A lysine on a loop of the target, a cupin domain-containing protein from Bacteroidota, faced three acidic side chains of the starting nanobody. The rest of the site ran across neighbouring strands and loops, taking in a glutamate, a second lysine and a largely nonpolar stretch with exposed backbone. All structures and binding effects described here came from computation, not measurement, and may be mistaken.

Target sequence: MRNLILTIGLFTTLMSGTAYAQQSGVTRTDLQRHTIEAAGYETIQARIDLEPGTSVGMHSHPGEEVIYVLEGIFEYQLEGEDPVILKAGEVLFVPAGKNHSAKNIGAVKASELATYIVRKDKPLLLFKK

Starting nanobody: EVQLVESGGGLVQAGESLRLSCAASGSLSSKAVFGWYRQPPGKQREGVAAIDGDGETFYAESVKGRFAISKANAKNTVYLQMNSLRPEDTAVYYCKVFVNSRDYWGQGTQVTVSS

A model of the two together, with the target as the first chain:
């Protein structure tokens, strides 16, 4: 019964629609969000689509990010580490609070599945200034 | 510093083929990722095809089955074979290479497909 009804608290979270329509060529599609047993934490999955040549600048999350590349080819840069080039089926772990960036370095759309394990009371993205 | 020189553009009839070449100067990592882009008249530049360091190829949906990207590693040269050309393929074609976390662009070569 409850699975059919849209839980007001879950469906009224404003986070899903606001973050990424603002960057040209970057689209964020929220897939799911759930409170987890670790108090004060949630898991979020989103698909991030980058048009050719676009990027997401250095930013961090208030928890870990696990990335699975769905299509295309990315360069990822974790601050203080050598950049890595990843394509479909390849993965990346981003430690909590670690600044990182992503760029679509191919000539076609690139997509990733991002899974976050993050603090509920913090913004998902904190861009570096 | 990497420089790219495209060649092979020209005027052709619809249904004909053209082969573009992109020669890169300088020493390139085996991890270099090459791409072809095009800018149709009055439109923004769009991606066409890419080839990565492993030789895996990627294509825009509009060109799949008609265009083929390839490379000659020994010559730092990337090719775009364009078959079954259509008037909508008319554009300036640009080569790009991504290497050492930087993009390098060629000057472009004109392809014109008449009906």
């Amino acid at each position: 019964m409850r699975n059919l009804i849209l839980t007001i608290g879950l469906f009224t979270t404003l986070m899903s629609g606001t973050a990424y329509a603002q960057q040209s060529g970057v689209t964020r599609t929220d897939l799911q969000r759930h409170t987890i047993e670790a108090a004060g934490y949630e898991t979020i999955q989103a698909r991030i689509d980058l048009e050719p040549g676009t990027s997401v600048g250095m930013h961090s999350h208030p928890g870990e990010e696990v990335i699975y590349v769905l299509e295309g080819i990315f360069e990822y840069q974790l601050e203080g580490e050598d950049p890595v080039i990843l394509k479909a089926g390849e993965v990346l772990f981003v430690p909590a609070g670690k600044n990182h960036s992503a760029k679509n370095i191919g000539a076609v759309k690139a997509s990733e599945l991002a899974t976050y394990i993050v603090r509920k009371d913090k913004p998902l993205l904190l861009f570096k200034k | 510093e990497v420089q790219l020189v495209e060649s092979g553009g020209g005027l052709v009839q619809a249904g004909e083929s053209l082969r573009l070449s992109c020669a890169a100067s300088g020493s390139l990592s085996s991890k270099a990722v090459f791409g072809w882009y095009r800018q149709p008249p009055g439109k923004q530049r769009e991606g066409v095809a890419a080839i990565d360091g492993d030789g895996e190829t990627f294509y825009a949906e509009s060109v799949k089955g008609r265009f083929a990207i390839s490379k000659a590693n020994a010559k730092n040269t990337v090719y775009l074979q364009m078959n079954s050309l259509r008037p909508e393929d008319t554009a300036v074609y640009y080569c790009k290479v991504f290497v050492n976390s930087r993009d390098y662009w060629g000057q472009g070569t004109q392809v014109t497909v008449s009906s």

Residues are numbered sequentially along each chain, not by an antibody scheme. The nanobody's acidic trio, Asp52, Asp54 and Glu56 in CDR2, formed salt bridges with target Lys87, while nearby Phe58 lay against target Gly72 and Val108. In CDR3, Phe98 rested on target Glu75, Lys103 and Ile105, Ser101 hydrogen-bonded to that glutamate, and Asp103 paired with that lysine. Nanobody Lys96 and framework Tyr37 hydrogen-bonded to the backbone of target Ile105 and Gly106, respectively. Each mutant was built from and compared with the incumbent, the best design so far.

D54E left predicted binding about the same. The longer CDR2 side chain kept its salt bridge to target Lys87, suggesting that the flexible lysine could meet a carboxylate at either reach. The starting design remained the incumbent.

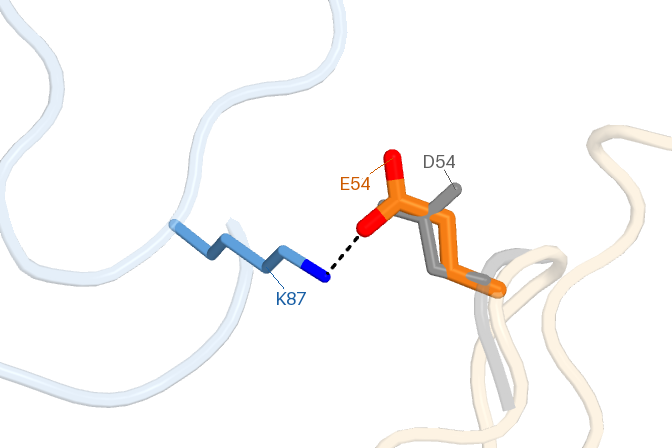
D54E beside target Lys87, with the old side chain in gray, the new one in orange and target residues in blue. Each close-up shows one of several predicted models, with close polar atoms joined by dashes; the text counts only contacts that most of the models share.

F98W+V99N brought a predicted gain and became the incumbent. Unlike phenylalanine, tryptophan has a ring NH, and nanobody Trp98 hydrogen-bonded to target Glu75 while keeping Ile105 and exchanging contact with Lys103 for Ile85. Nanobody Lys31 also settled against target Ile85. Position 99 had no lasting contact before or after, so the new hydrogen bond was a plausible cause, though the substitutions were not separated.

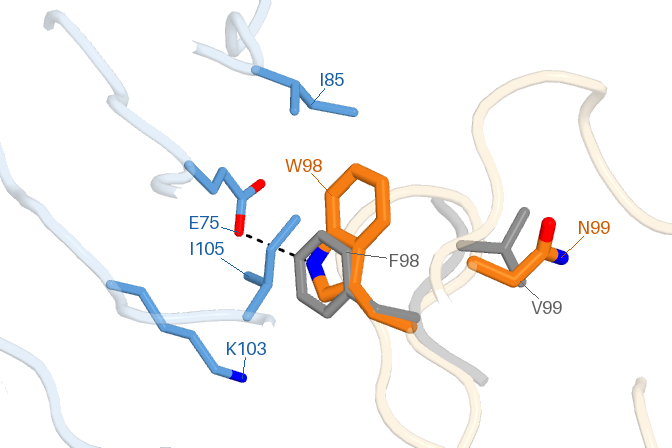
F98W+V99N with target Glu75, Ile85, Lys103 and Ile105.

K31P+S101K was far less likely to bind, by the model, and was discarded. No reliable pose emerged. In the incumbent, Lys31 of CDR1 had touched target Ile85 and Ser101 had bonded to target Glu75. Proline may have distorted CDR1, or lysine may have been too long for the serine's place despite its complementary charge.

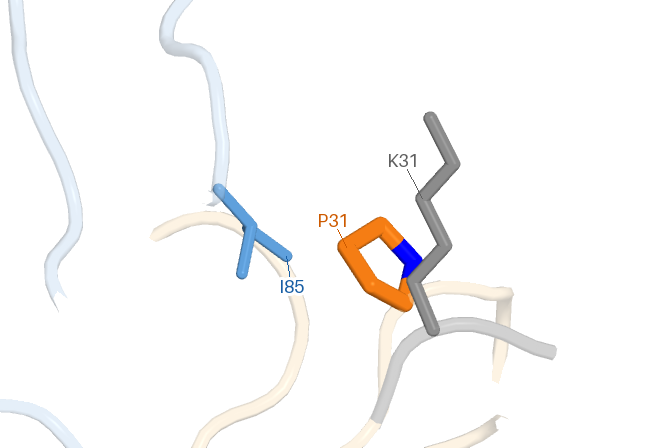
K31P laid onto the earlier design's pose, near target Ile85.

W98H was predicted to stabilize the complex and was carried forward. Histidine preserved the hydrogen bond to target Glu75 and the packing against Glu75 and Ile105. Both nanobody residues that had touched target Ile85, at 31 and 98, now left it, so that contact appeared dispensable. A compact polar ring perhaps fitted this half-charged, half-nonpolar spot more comfortably.

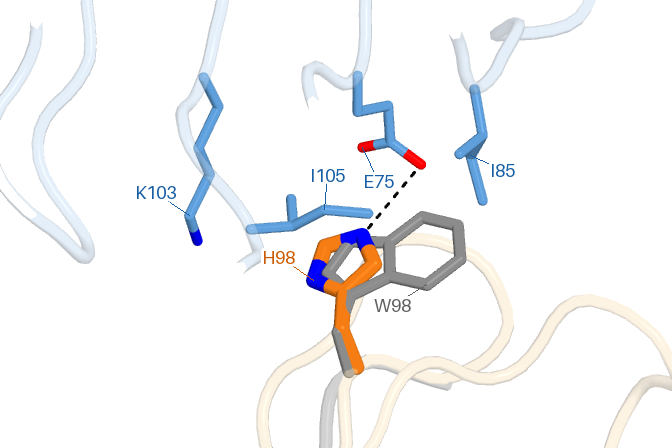
W98H with target Glu75, Ile85, Lys103 and Ile105.

F58S+S101H was expected to hurt and was dropped. Nanobody Phe58 had covered target Gly72, Ile73 and Val108, whereas serine only grazed Val108. Framework Tyr37 lost its packing on target Pro52, and framework Val48 its backbone hydrogen bond to target Ala107. Since the new His101 still bonded to target Glu75 and added contact with Pro83, the missing aromatic ring was the likelier culprit.

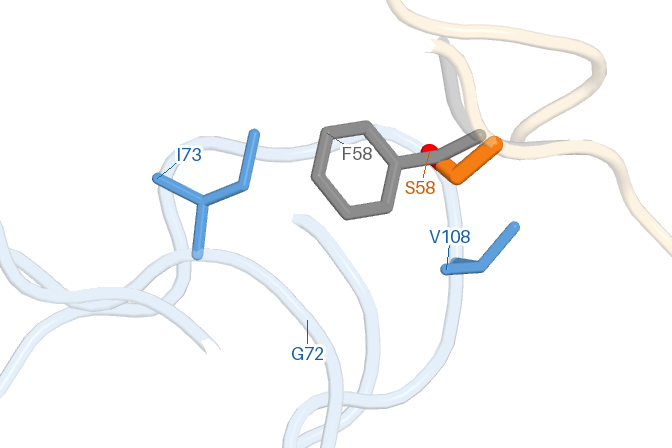
F58S with target Gly72, Ile73 and Val108.

G35A+D54E made a better predicted binder, which took over as incumbent. Alanine in CDR1 brushed target Gly106 as well as Ala107, and Glu54 retained the salt bridge to target Lys87. The nanobody lost Val33's contact with target Ile73 and Val48's backbone bond, so the contacts did not readily explain the gain. D54E alone had been neutral in an earlier background, which hinted that the added methyl helped, perhaps by filling a small gap or steadying the nanobody's backbone.

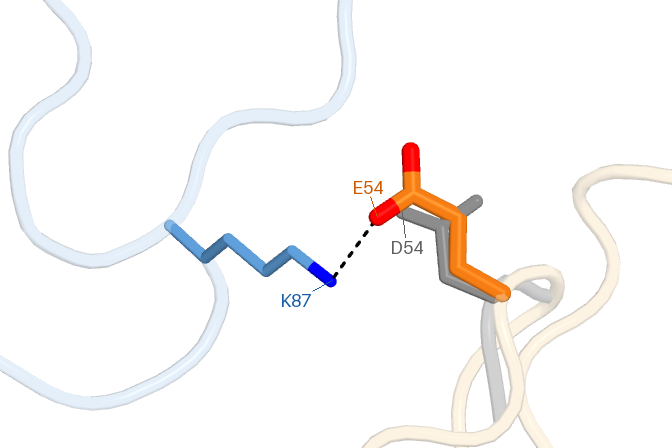
D54E beside target Lys87.

With E54Q+H98I came a large predicted loss, and the incumbent stood. The model could not place this mutant with confidence. Glutamine removed one of the charges facing target Lys87, and isoleucine could not replace histidine's hydrogen bond to target Glu75. Their separate costs could not be read from this pair.

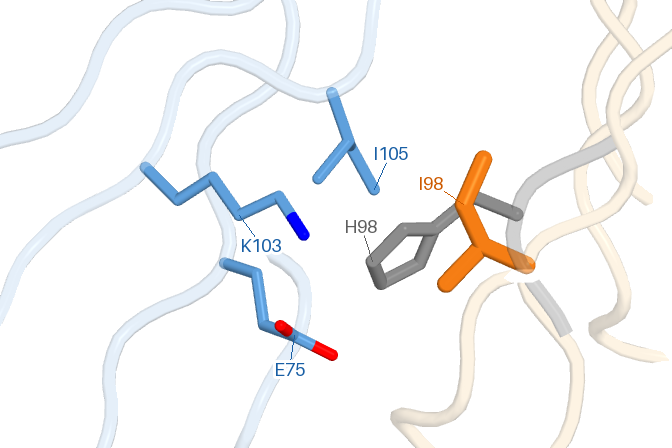
H98I with target Glu75, Lys103 and Ile105.

E54D+F58Y made no clear difference to the prediction and was not kept. Aspartate still paired with target Lys87, and tyrosine covered target Gly72, Ile73 and Val108 as phenylalanine had. Nanobody Val33 regained target Ile73, while Glu56 packed less against target Lys87. The ring's extra hydroxyl seemed tolerated but offered no evident benefit.

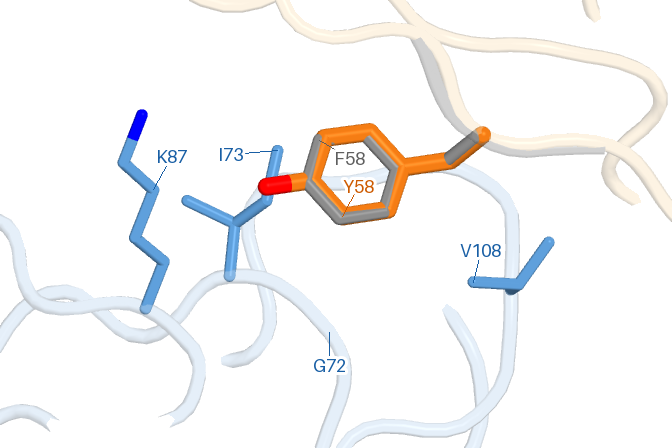
F58Y with target Gly72, Ile73, Lys87 and Val108.

D52N was predicted to destabilize the complex and was set aside. Nanobody Asp52 had formed a salt bridge with target Lys87, but asparagine made only glancing contact with that lysine and Ile73. Because the two side chains are nearly the same size, this single substitution pointed to a need for negative charge here.

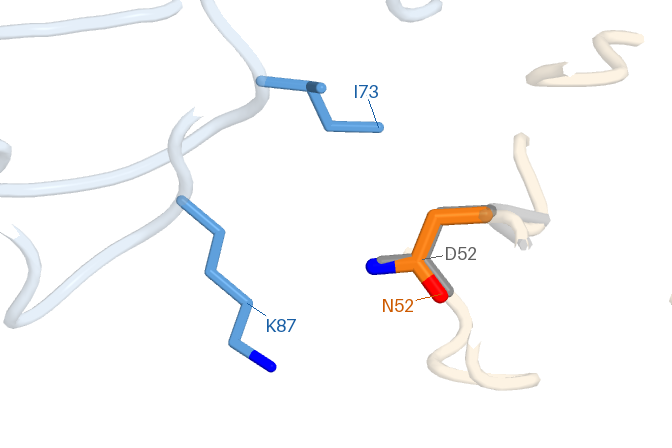
D52N with target Ile73 and Lys87.

A35I gave a poorer predicted binder, so alanine stayed. Isoleucine packed against target Ile105, Gly106 and Ala107, but nanobody Tyr37 lost its contact with Ala107 and Lys96 its hydrogen bond to the Ile105 backbone. The branched side chain probably acted as a wedge, gaining contacts at its neighbours' expense.

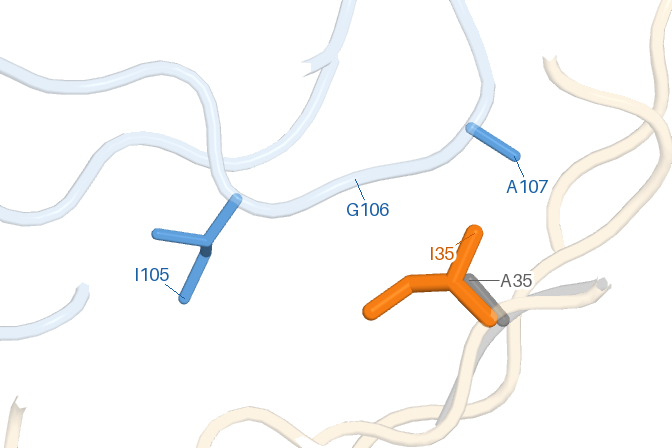
A35I with target Ile105, Gly106 and Ala107.

For E54T, the predicted effect was roughly neutral, and the incumbent kept its glutamate. Threonine replaced the salt bridge to target Lys87 with a hydrogen bond. With nanobody Asp52 and Glu56 still present, a third negative charge was apparently optional.

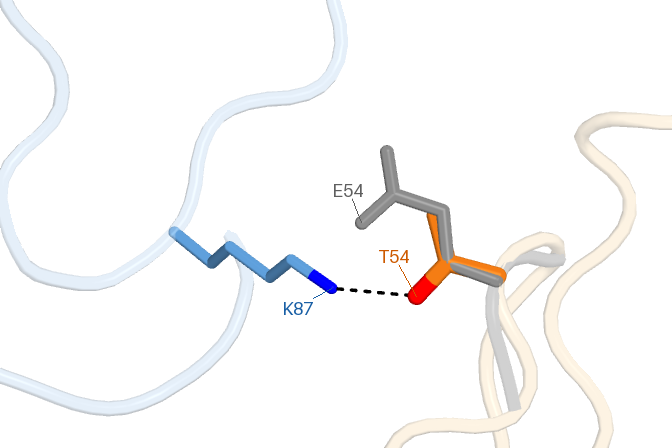
E54T beside target Lys87.

H98M+S101N was expected to hurt badly and was rejected. The substitutions altered both CDR3 side chains that had hydrogen-bonded to target Glu75, and no dependable pose was found. Methionine could not donate such a bond, and asparagine may have lacked the geometry to compensate.

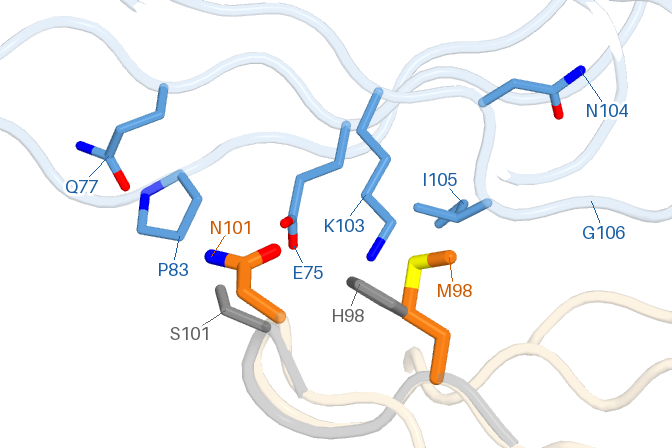
H98M+S101N laid onto the earlier design's pose, with target Glu75, Gln77, Pro83, Lys103, Asn104, Ile105 and Gly106.

H98W produced a predicted loss, leaving histidine in place. Tryptophan again bonded to target Glu75, packed on Ile105 and reached Ile85. The contacts alone did not account for the loss, but it agreed with the earlier comparison of these rings: the larger one touched more of the target and fared worse.

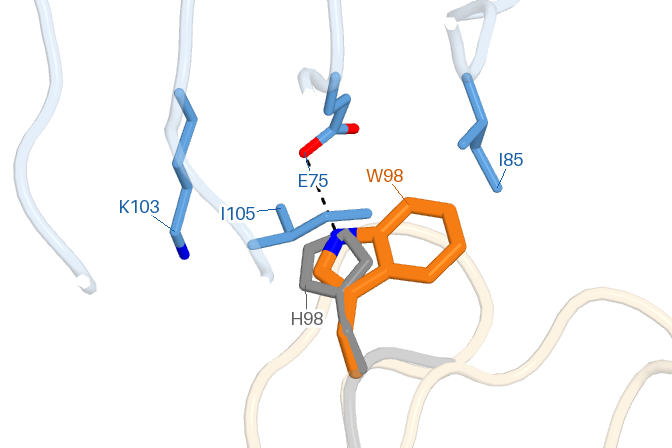
H98W with target Glu75, Ile85, Lys103 and Ile105.

By the model, H98T+D103P was much less likely to bind, and it went no further. Threonine kept contact with target Ile105 but not Glu75, so its short polar side chain did not stand in for the ring. Proline gave up the salt bridge to target Lys103. Nanobody Lys96 also lost its bond to the target backbone, and a new one from Tyr37 to the backbone of target Gly53 evidently did not make up the difference.

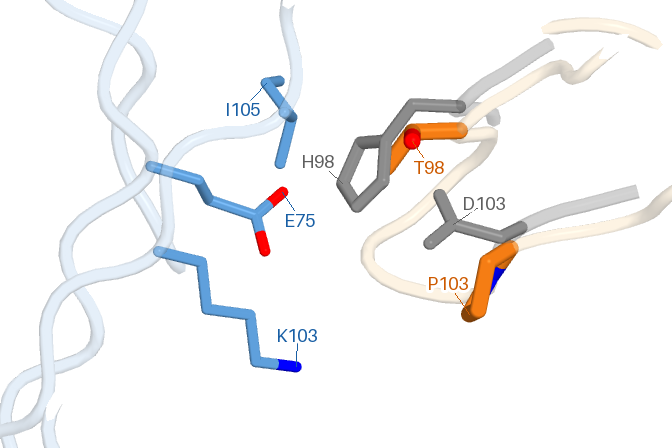
H98T+D103P with target Glu75, Lys103 and Ile105.

F58I+D103T was a poorer predicted binder and did not displace the incumbent. Isoleucine still covered target Gly72, Ile73 and Val108, but threonine scarcely reached target Lys103. Nanobody Val33 gained contact with target Ile73, and Lys96 a hydrogen bond to the target Gly106 backbone. The broken salt bridge was the most visible explanation, although isoleucine may also have fitted less well than a flat ring.

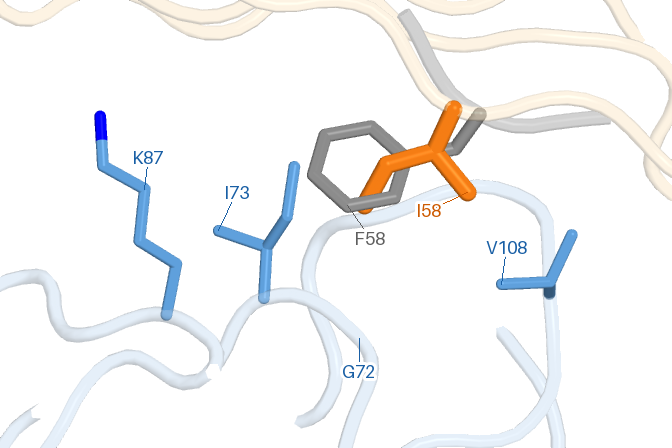
F58I with target Gly72, Ile73, Lys87 and Val108.

The best design overall was therefore the one reached with G35A+D54E, carrying G35A+D54E+F98H+V99N relative to the start. It showed a large predicted gain over the starting nanobody, and its interface was modelled with confidence.

Final nanobody: EVQLVESGGGLVQAGESLRLSCAASGSLSSKAVFAWYRQPPGKQREGVAAIDGEGETFYAESVKGRFAISKANAKNTVYLQMNSLRPEDTAVYYCKVHNNSRDYWGQGTQVTVSS

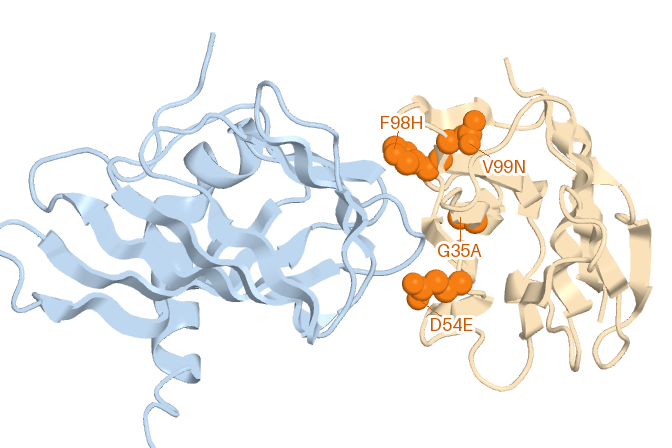
The final complex, with the target in pale blue, the nanobody in pale orange and side chains that differ from the start as orange spheres.

The predictions favored a binder that met both target lysines with acids and offered hydrogen bonds to target Glu75. At target Lys87, nanobody Asp52 appeared to need its charge, with Glu56 alongside, while position 54 accepted aspartate, glutamate or threonine. At target Glu75 and Ile105, histidine was the preferred residue 98, supported by Ser101. Nanobody Asp103 was best left paired with target Lys103, though it was never changed alone.

On the nonpolar side, the predictions favored phenylalanine or tyrosine at nanobody position 58, over target Gly72, Ile73 and Val108. They also favored a small residue such as alanine at 35, leaving Tyr37 and Lys96 room to reach the target backbone. The changes to avoid were bulk at 35 and neutralizing Asp52, along with, on the evidence of paired substitutions, shrinking residue 58, removing the acid at 103 or leaving residue 98 unable to bond to target Glu75.